User: A tryptophan sits on a loop of my target, a DUF4279 domain-containing protein from Alphaproteobacteria, and a nanobody is modelled against it.

Target sequence: MVALRIFGDPLDPDEITQRLGIEPTGWARKGDTRRTASGRDVVAWSGSWRLDAGIPGDLNTQIGALLTRLPSDPSLWRELSHRYQCDVFCGLFLREGNEGTELQPQILSMLGERGLPLGLDIYGLAD

Starting nanobody: QVQLQESGGGTVQPGGSLKLSCSAAPEPGRRVTGMGWFRQAPGQEREFVAGIMMFRGRTYYADSVKGRFTISRDNAMNAVYLQMNSVKAEDTAVYYCAALVALDIRDPYDVEQYWGQGTQVTVSS

In silico complex, binder last:
Amino acid sequence: MVALRIFGDPLDPDEITQRLGIEPTGWARKGDTRRTASGRDVVAWSGSWRLDAGIPGDLNTQIGALLTRLPSDPSLWRELSHRYQCDVFCGLFLREGNEGTELQPQILSMLGERGLPLGLDIYGLAD
Amino acid sequence: QVQLQESGGGTVQPGGSLKLSCSAAPEPGRRVTGMGWFRQAPGQEREFVAGIMMFRGRTYYADSVKGRFTISRDNAMNAVYLQMNSVKAEDTAVYYCAALVALDIRDPYDVEQYWGQGTQVTVSS
Repeated sequence: MVALRIFGDPLDPDEITQRLGIEPTGWARKGDTRRTASGRDVVAWSGSWRLDAGIPGDLNTQIGALLTRLPSDPSLWRELSHRYQCDVFCGLFLREGNEGTELQPQILSMLGERGLPLGLDIYGLAD
Repeated sequence: QVQLQESGGGTVQPGGSLKLSCSAAPEPGRRVTGMGWFRQAPGQEREFVAGIMMFRGRTYYADSVKGRFTISRDNAMNAVYLQMNSVKAEDTAVYYCAALVALDIRDPYDVEQYWGQGTQVTVSS
């Protein structure tokens, strides 16, 4: 799973949508409360804005698809990252004991041009 | 399910300091994605105090505690700490540890919020 994430207190999701020119996959304002299927409440500790890559594929495919839909202007990303926490999140779920992949130079350049860190959350085979 | 163990509550004088601790023991396959503290004074609703996301360490504070309280984490221990400085009478409450736990290891945005049993903090002369 690959997503752009932006967190802020106080982040206004509508502002982020306008600045990036794309609707989020998910969002919250600080203090928003939602009820889960189990009947528990979850209270948002911060404003948030999230855009999923929304397609299958390896990391290069998903990151490439995500970033090509987003502005490339470095000054925009510097301003957002100064005001908010921004990253590209990747959840990796291992299916074998040893797995590997390559990030292509173009993908790394697209992240670097925007000043976006790549966060990897790697889940092993156990559990 | 997750088990939360709180400690560090007690009595402290105004202007003093106290440190609260909480550790989480989730069931296998469950991931703690955030931990924090809420508090409840008698006759009041439970209110958010501070929180921290375990992955990137982003912190959150209620306005009433900014500059006085500091939240920190120990990912190896699945633990969170609340350092309370310059405490005031209004900080008297039962403090509840809270944890955000991913319901599906493959969907970190589908979380539940769990609570500890609470630890009393009393600020008195």

Numbering runs sequentially along each chain, without an antibody scheme. What does the site look like?

Model: That tryptophan is the target's W45, which touches the nanobody's framework, CDR2 and CDR3. Nearby target strands offer aromatic rings (F7, F89, F93, Y123) among charges (R34, R40, R50, D87, D121). Every structure here, and every gain, loss or tie, is a computational estimate rather than a measurement.

User: What do the nanobody swaps R56->S, R58->G and Y114->E do together?

Model: This mutant ranks worse, so the starting design stays. In CDR2, R56 forms a salt bridge with target D87 and R58 lies against target F7 and Q85, while Y114 in CDR3 rests on target R40. The mutant cannot be placed reliably, so its contacts are unknown and no single swap can be blamed.

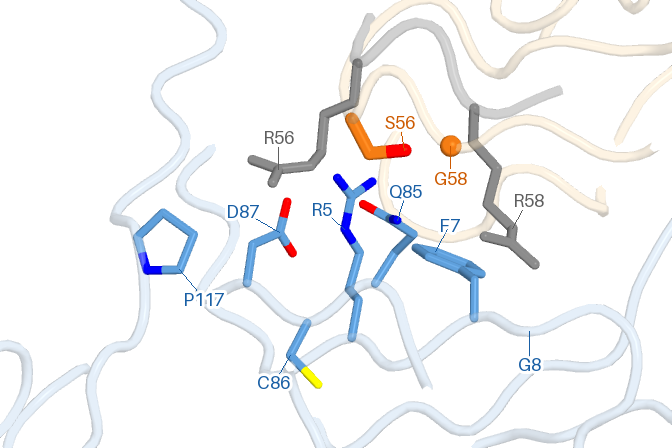
R56->S and R58->G near target F7, Q85 and D87, with old side chains gray, new ones orange and target residues blue. Each close-up shows one of several predicted models, with close polar atoms joined by dashes; the description keeps to bonds found in a majority of the models.

User: What about L100->K in CDR3?

Model: It is predicted to strengthen binding and becomes the best design so far. Leucine packs against target W45; lysine keeps that contact and adds a hydrogen bond to the backbone of target V43. Its long carbon chain and polar tip plausibly suit both jobs. Elsewhere, binder K66 gains a salt bridge with target D9, while binder E112 loses one with target R40.

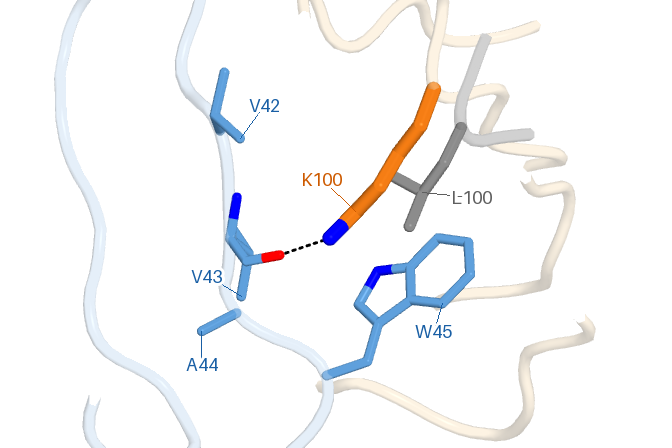
L100->K beside target V43 and W45.

User: And G51->P in CDR2?

Model: The mutant ranks higher, and P51 is carried forward. Glycine only grazes target W45, whereas proline's ring packs against it, probably filling spare room. Binder F48 also gains contact with target K30 and V43, and binder F55 trades target Y123 for F89.

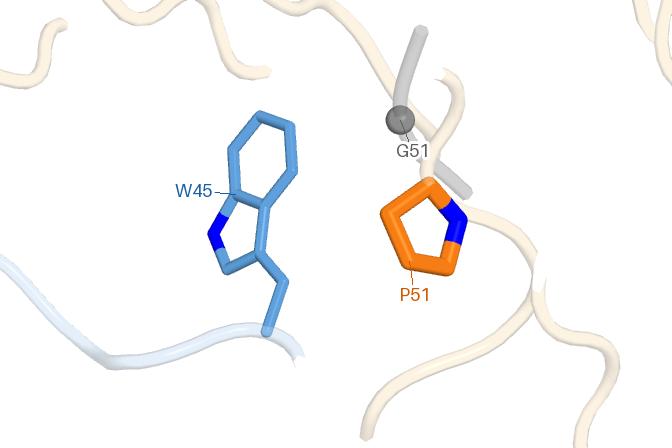
G51->P next to target W45.

User: How do R58->Y in CDR2 and P108->L in CDR3 fare?

Model: Together they rank better, and both join the best design so far. Tyrosine keeps arginine's packing on target F7 and Q85 without placing a positive charge near target R5. At binder position 108, proline touches target M1, while leucine reaches target F89. Less repulsion and better hydrophobic packing could each help, but their shares cannot be separated.

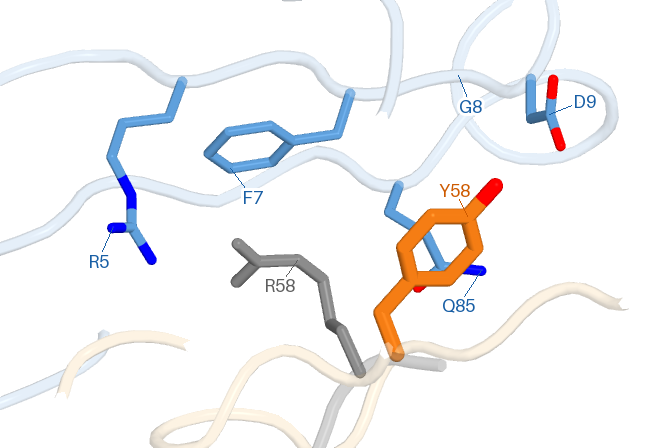
R58->Y among target R5, F7 and Q85.

User: What happens with I105->K in CDR3?

Model: It ranks about the same, so I105 stays. Both side chains lie against target F93 and Y123, and lysine also touches target D127 and hydrogen-bonds to its backbone. The new bond may merely offset the loss of isoleucine's compact, branched shape.

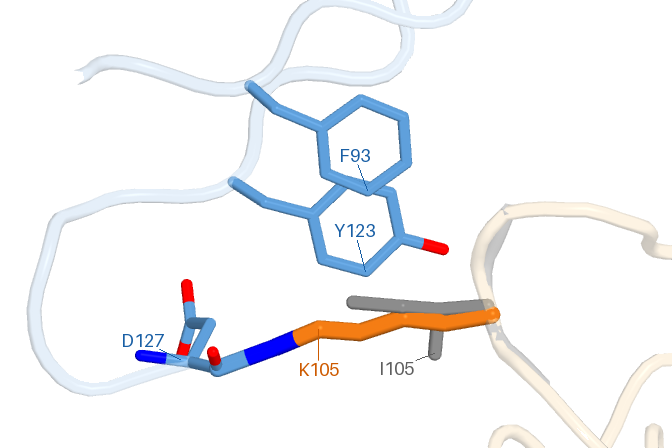
I105->K with target F93, Y123 and D127.

User: Suppose G34->N in CDR1 comes with L108->V?

Model: That pair is predicted to diminish binding sharply, and neither swap is kept. Asparagine packs on target W45, which glycine hardly reaches. Valine, however, loses leucine's packing on target F89 and only brushes it, M1 and Y123. The shorter side chain is a plausible cause, though the asparagine may contribute.

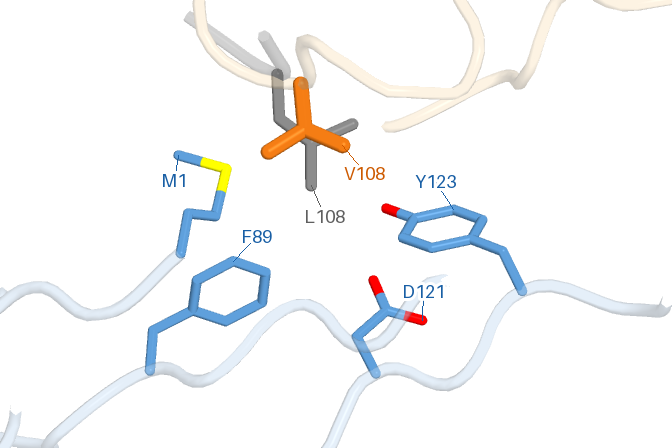
L108->V near target M1, F89 and Y123.

User: What about V111->N in CDR3?

Model: The mutant ranks far lower, so valine remains. V111 hydrogen-bonds through the backbone with target R34, while asparagine makes only glancing contact with target R34, T36 and V42. Binder K100 also loses its bond to target V43, and binder E112 lets go of target T36. Valine may hold this stretch of loop in a shape its neighbors depend on.

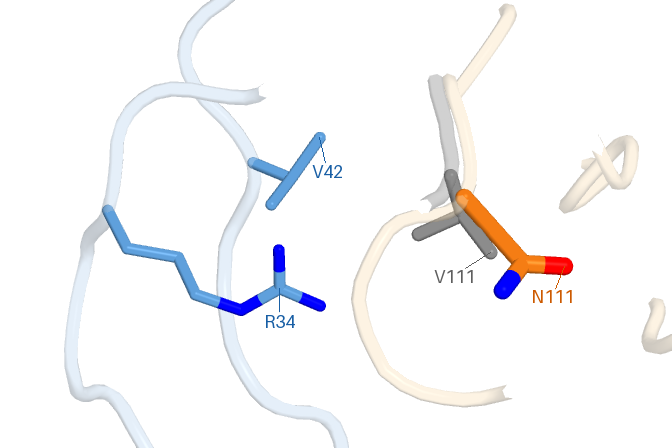
V111->N beside target R34 and V42.

User: How about G29->Y in CDR1 with F55->L and Y58->G in CDR2?

Model: These rank much worse, and all are dropped. Binder position 29 has no lasting target contact either way. F55 covers target F89, G119, L120 and D121, but leucine retains only F89. Glycine at 58 gives up target F7 and scarcely meets Q85. Removing both rings probably leaves CDR2 poorly packed, though no swap is isolated.

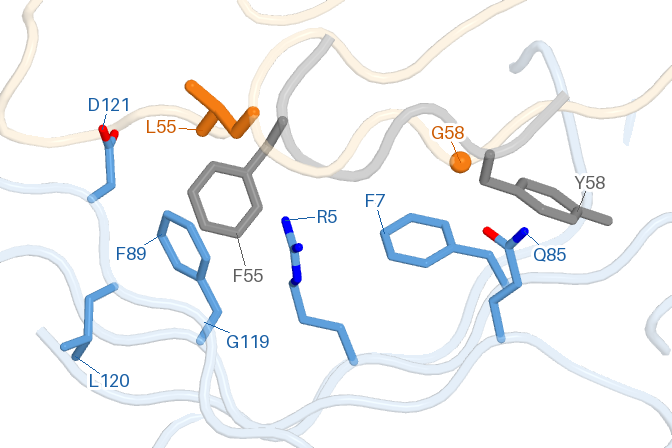
F55->L and Y58->G facing target F7, Q85, F89 and G119 through D121.

User: And I105->M?

Model: Methionine is predicted to weaken binding, so isoleucine stays. Both pack against target F93 and Y123, and the contacts do not explain the drop. Perhaps a flexible chain fits less well here and, unlike lysine, has no extra hydrogen bond to compensate.

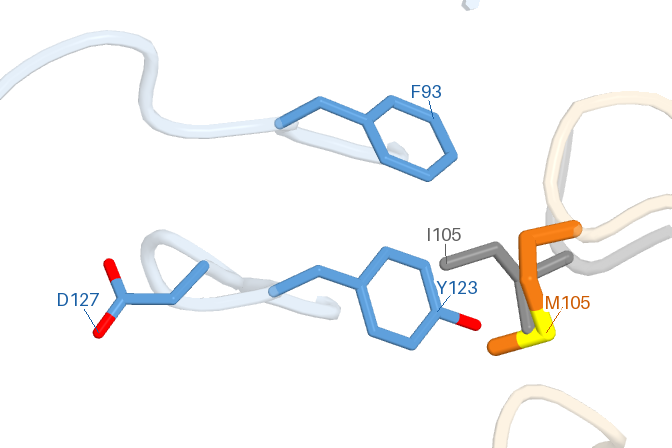
I105->M against target F93 and Y123.

User: What does R56->K do?

Model: The ranking is essentially unchanged, and R56 is retained. Arginine packs on target D87, forms a salt bridge with it and hydrogen-bonds to the backbone of target C86. Lysine keeps only the salt bridge. Binder Y58 gains a bond to the backbone of target D9, which may make up the difference.

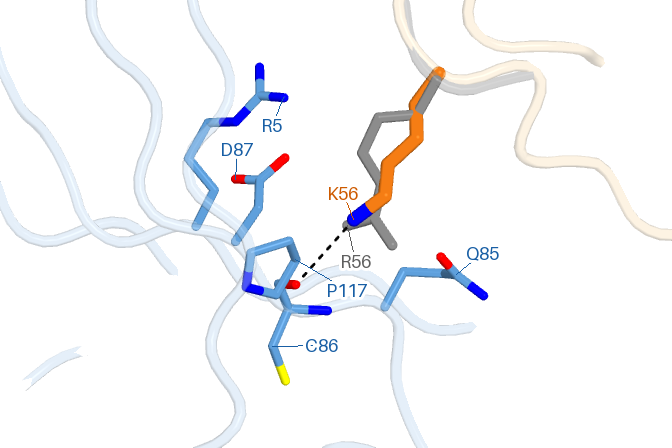
R56->K near target C86 and D87.

User: What about R106->Y in CDR3?

Model: It ranks far worse and is discarded. Arginine and tyrosine both rest on target F93, so the contacts leave this large drop unexplained. Arginine's charge or flexibility may matter, but that is conjecture.

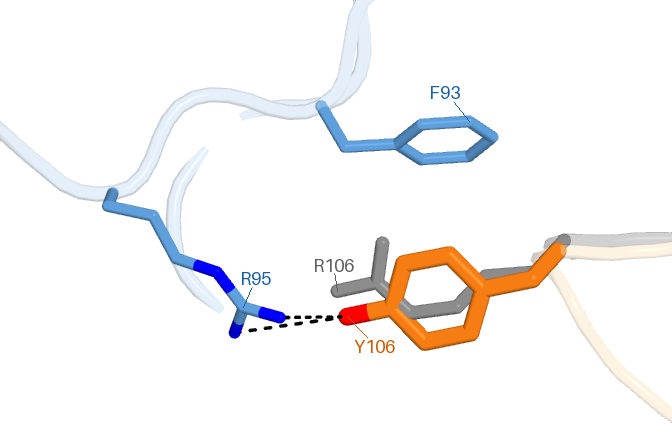
R106->Y beside target F93 and R95.

User: How do G34->E in CDR1, M53->Q in CDR2 and A99->F in CDR3 work out?

Model: The combination is predicted to boost binding, and all three enter the best design so far. Glutamate packs against target W45, which glycine only skims. Glutamine touches target F7 as methionine does, and position 99 makes little contact with W45 as either residue. The added packing is tempting as an explanation, but asparagine at 34 also provides it in a much lower-ranking mutant, so the credit stays with the group.

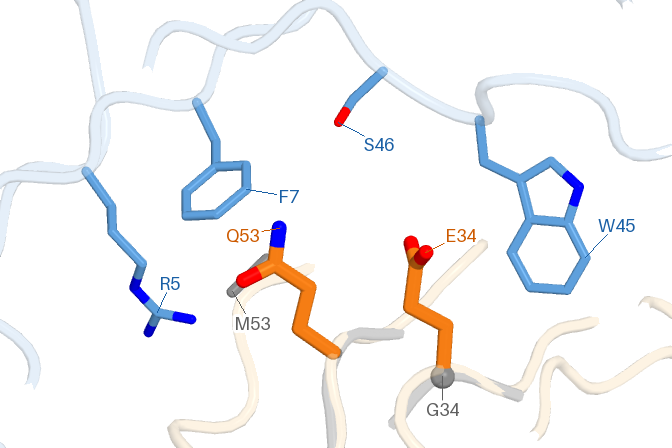
M53->Q and G34->E near target F7 and W45.

User: And K100->Y?

Model: Tyrosine ranks far lower, so K100 stays. It keeps lysine's contact with target W45 and bond to the V43 backbone, adding packing on target V42 and a bond to the W45 backbone. However, binder V111 loses its backbone bond with target R34, and binder Q113 comes off W45. The bulky ring may displace the surrounding loop, costing more than it adds.

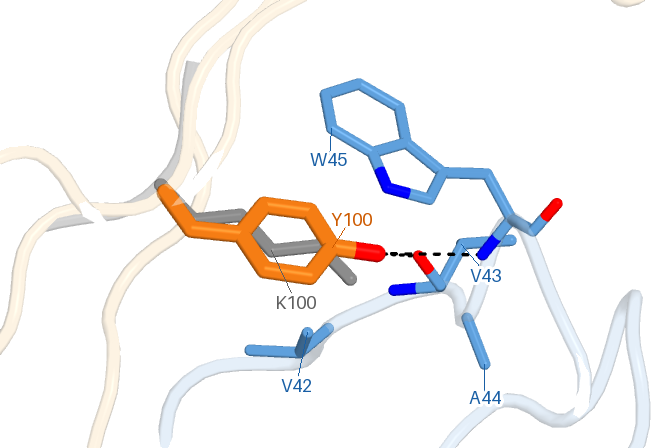
K100->Y alongside target V42, V43 and W45.

User: What about V111->Y with Q113->A in CDR3?

Model: This mutant is predicted to weaken binding greatly and is set aside. V111 has its backbone bond with target R34, while Q113 packs on target V42 and W45 and bonds to the V43 backbone. No dependable binding pose emerges after the swaps. Alanine cannot match glutamine's reach and tyrosine may crowd the loop, so either could be responsible.

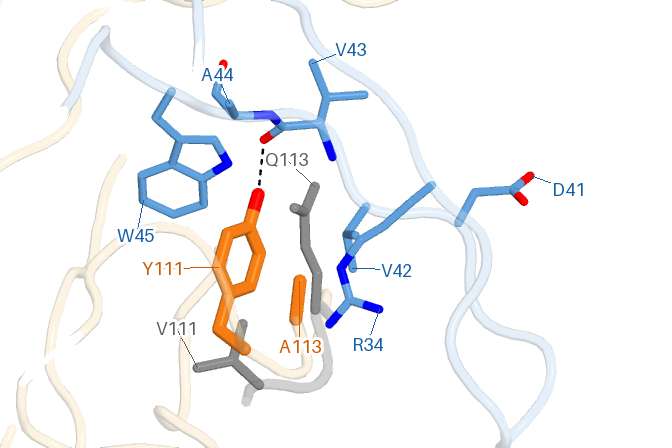
V111->Y and Q113->A near target R34, V42, V43 and W45.

User: What happens with R56->M?

Model: It ranks about level, and arginine stays. Methionine loses the salt bridge with target D87, the bond to the C86 backbone and the packing on P117, leaving faint contact with target R5 and D87. Binder Y58 now hydrogen-bonds to D87, possibly compensating, and some CDR3 contacts shift. The salt bridge appears dispensable here.

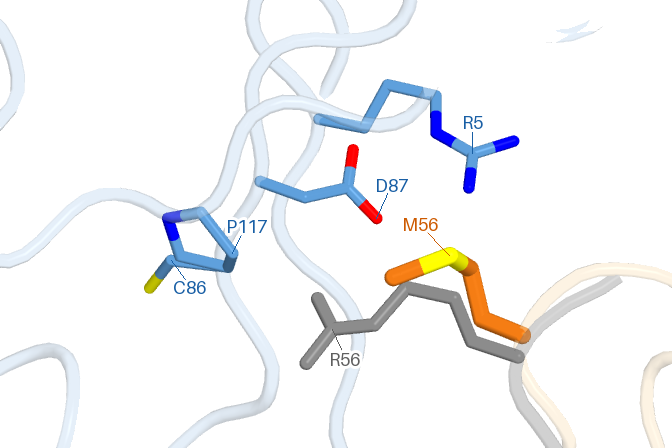
R56->M among target R5, C86, D87 and P117.

User: And Y109->R in CDR3?

Model: The mutant ranks lower, so tyrosine is kept. Y109 lies against target R50. Arginine does too, and gains a salt bridge with target D52 and a backbone bond with target R34, but it brings its positive charge close to R50. That repulsion may outweigh the gains.

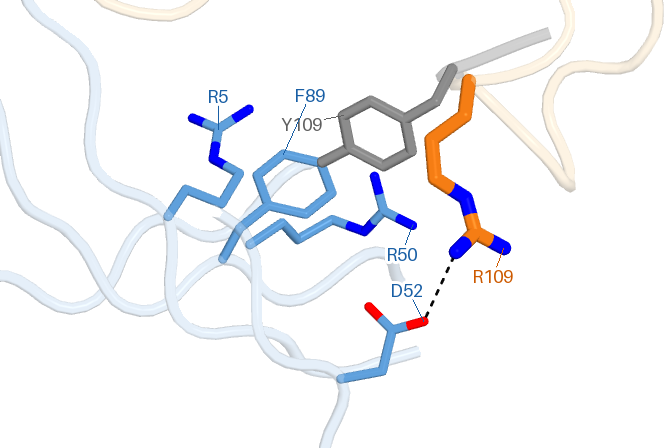
Y109->R beside target R50 and D52.

User: Which design is best overall?

Model: The one carrying G34->E, G51->P, M53->Q, R58->Y, A99->F, L100->K and P108->L. It ranks far better than the start and has a confidently modelled interface, though whether it really binds is unknown.

Final nanobody: QVQLQESGGGTVQPGGSLKLSCSAAPEPGRRVTEMGWFRQAPGQEREFVAPIQMFRGYTYYADSVKGRFTISRDNAMNAVYLQMNSVKAEDTAVYYCAFKVALDIRDLYDVEQYWGQGTQVTVSS

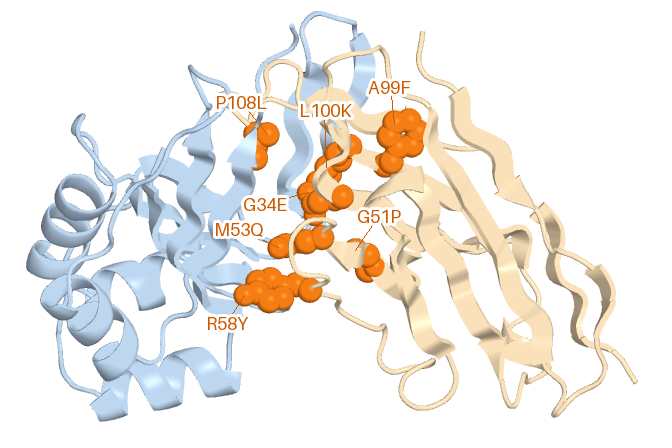
The whole final complex, with the target pale blue, the nanobody pale orange and side chains that differ from the start as orange spheres.

User: So what does this target want from a binder?

Model: The predictions favor close packing around target W45, supplied by binder E34, F38, F48, P51, A98, K100 and Q113. Proline at 51 and lysine at 100 each help as single swaps, the lysine pairing a slender chain with a hydrogen bond to the target's V43 backbone.

Along the strands, they favor aromatic and hydrophobic cover: binder Y58 and Y60 on target F7 and Q85, F55 and L108 on target F89, and I105 on target F93 and Y123. The evidence for 55, 58 and 108 comes only from combined swaps. Binder R31 pairs with target D121 throughout the start and finish, but is untested.

In CDR3, they favor keeping R106 on target F93, Y109 on target R50, and V111 by target R34, with E112 bonding to target T36 and S38. Binder position 56 is more forgiving, accepting lysine or methionine, and 105 tolerates lysine.

The predictions argue against tyrosine at 100 or 106, methionine at 105, asparagine at 111, arginine facing target R50, and probably smaller side chains at 55, 58 and 108. Extra contacts seem of little use when they bring like charges together or dislodge the neighboring loop.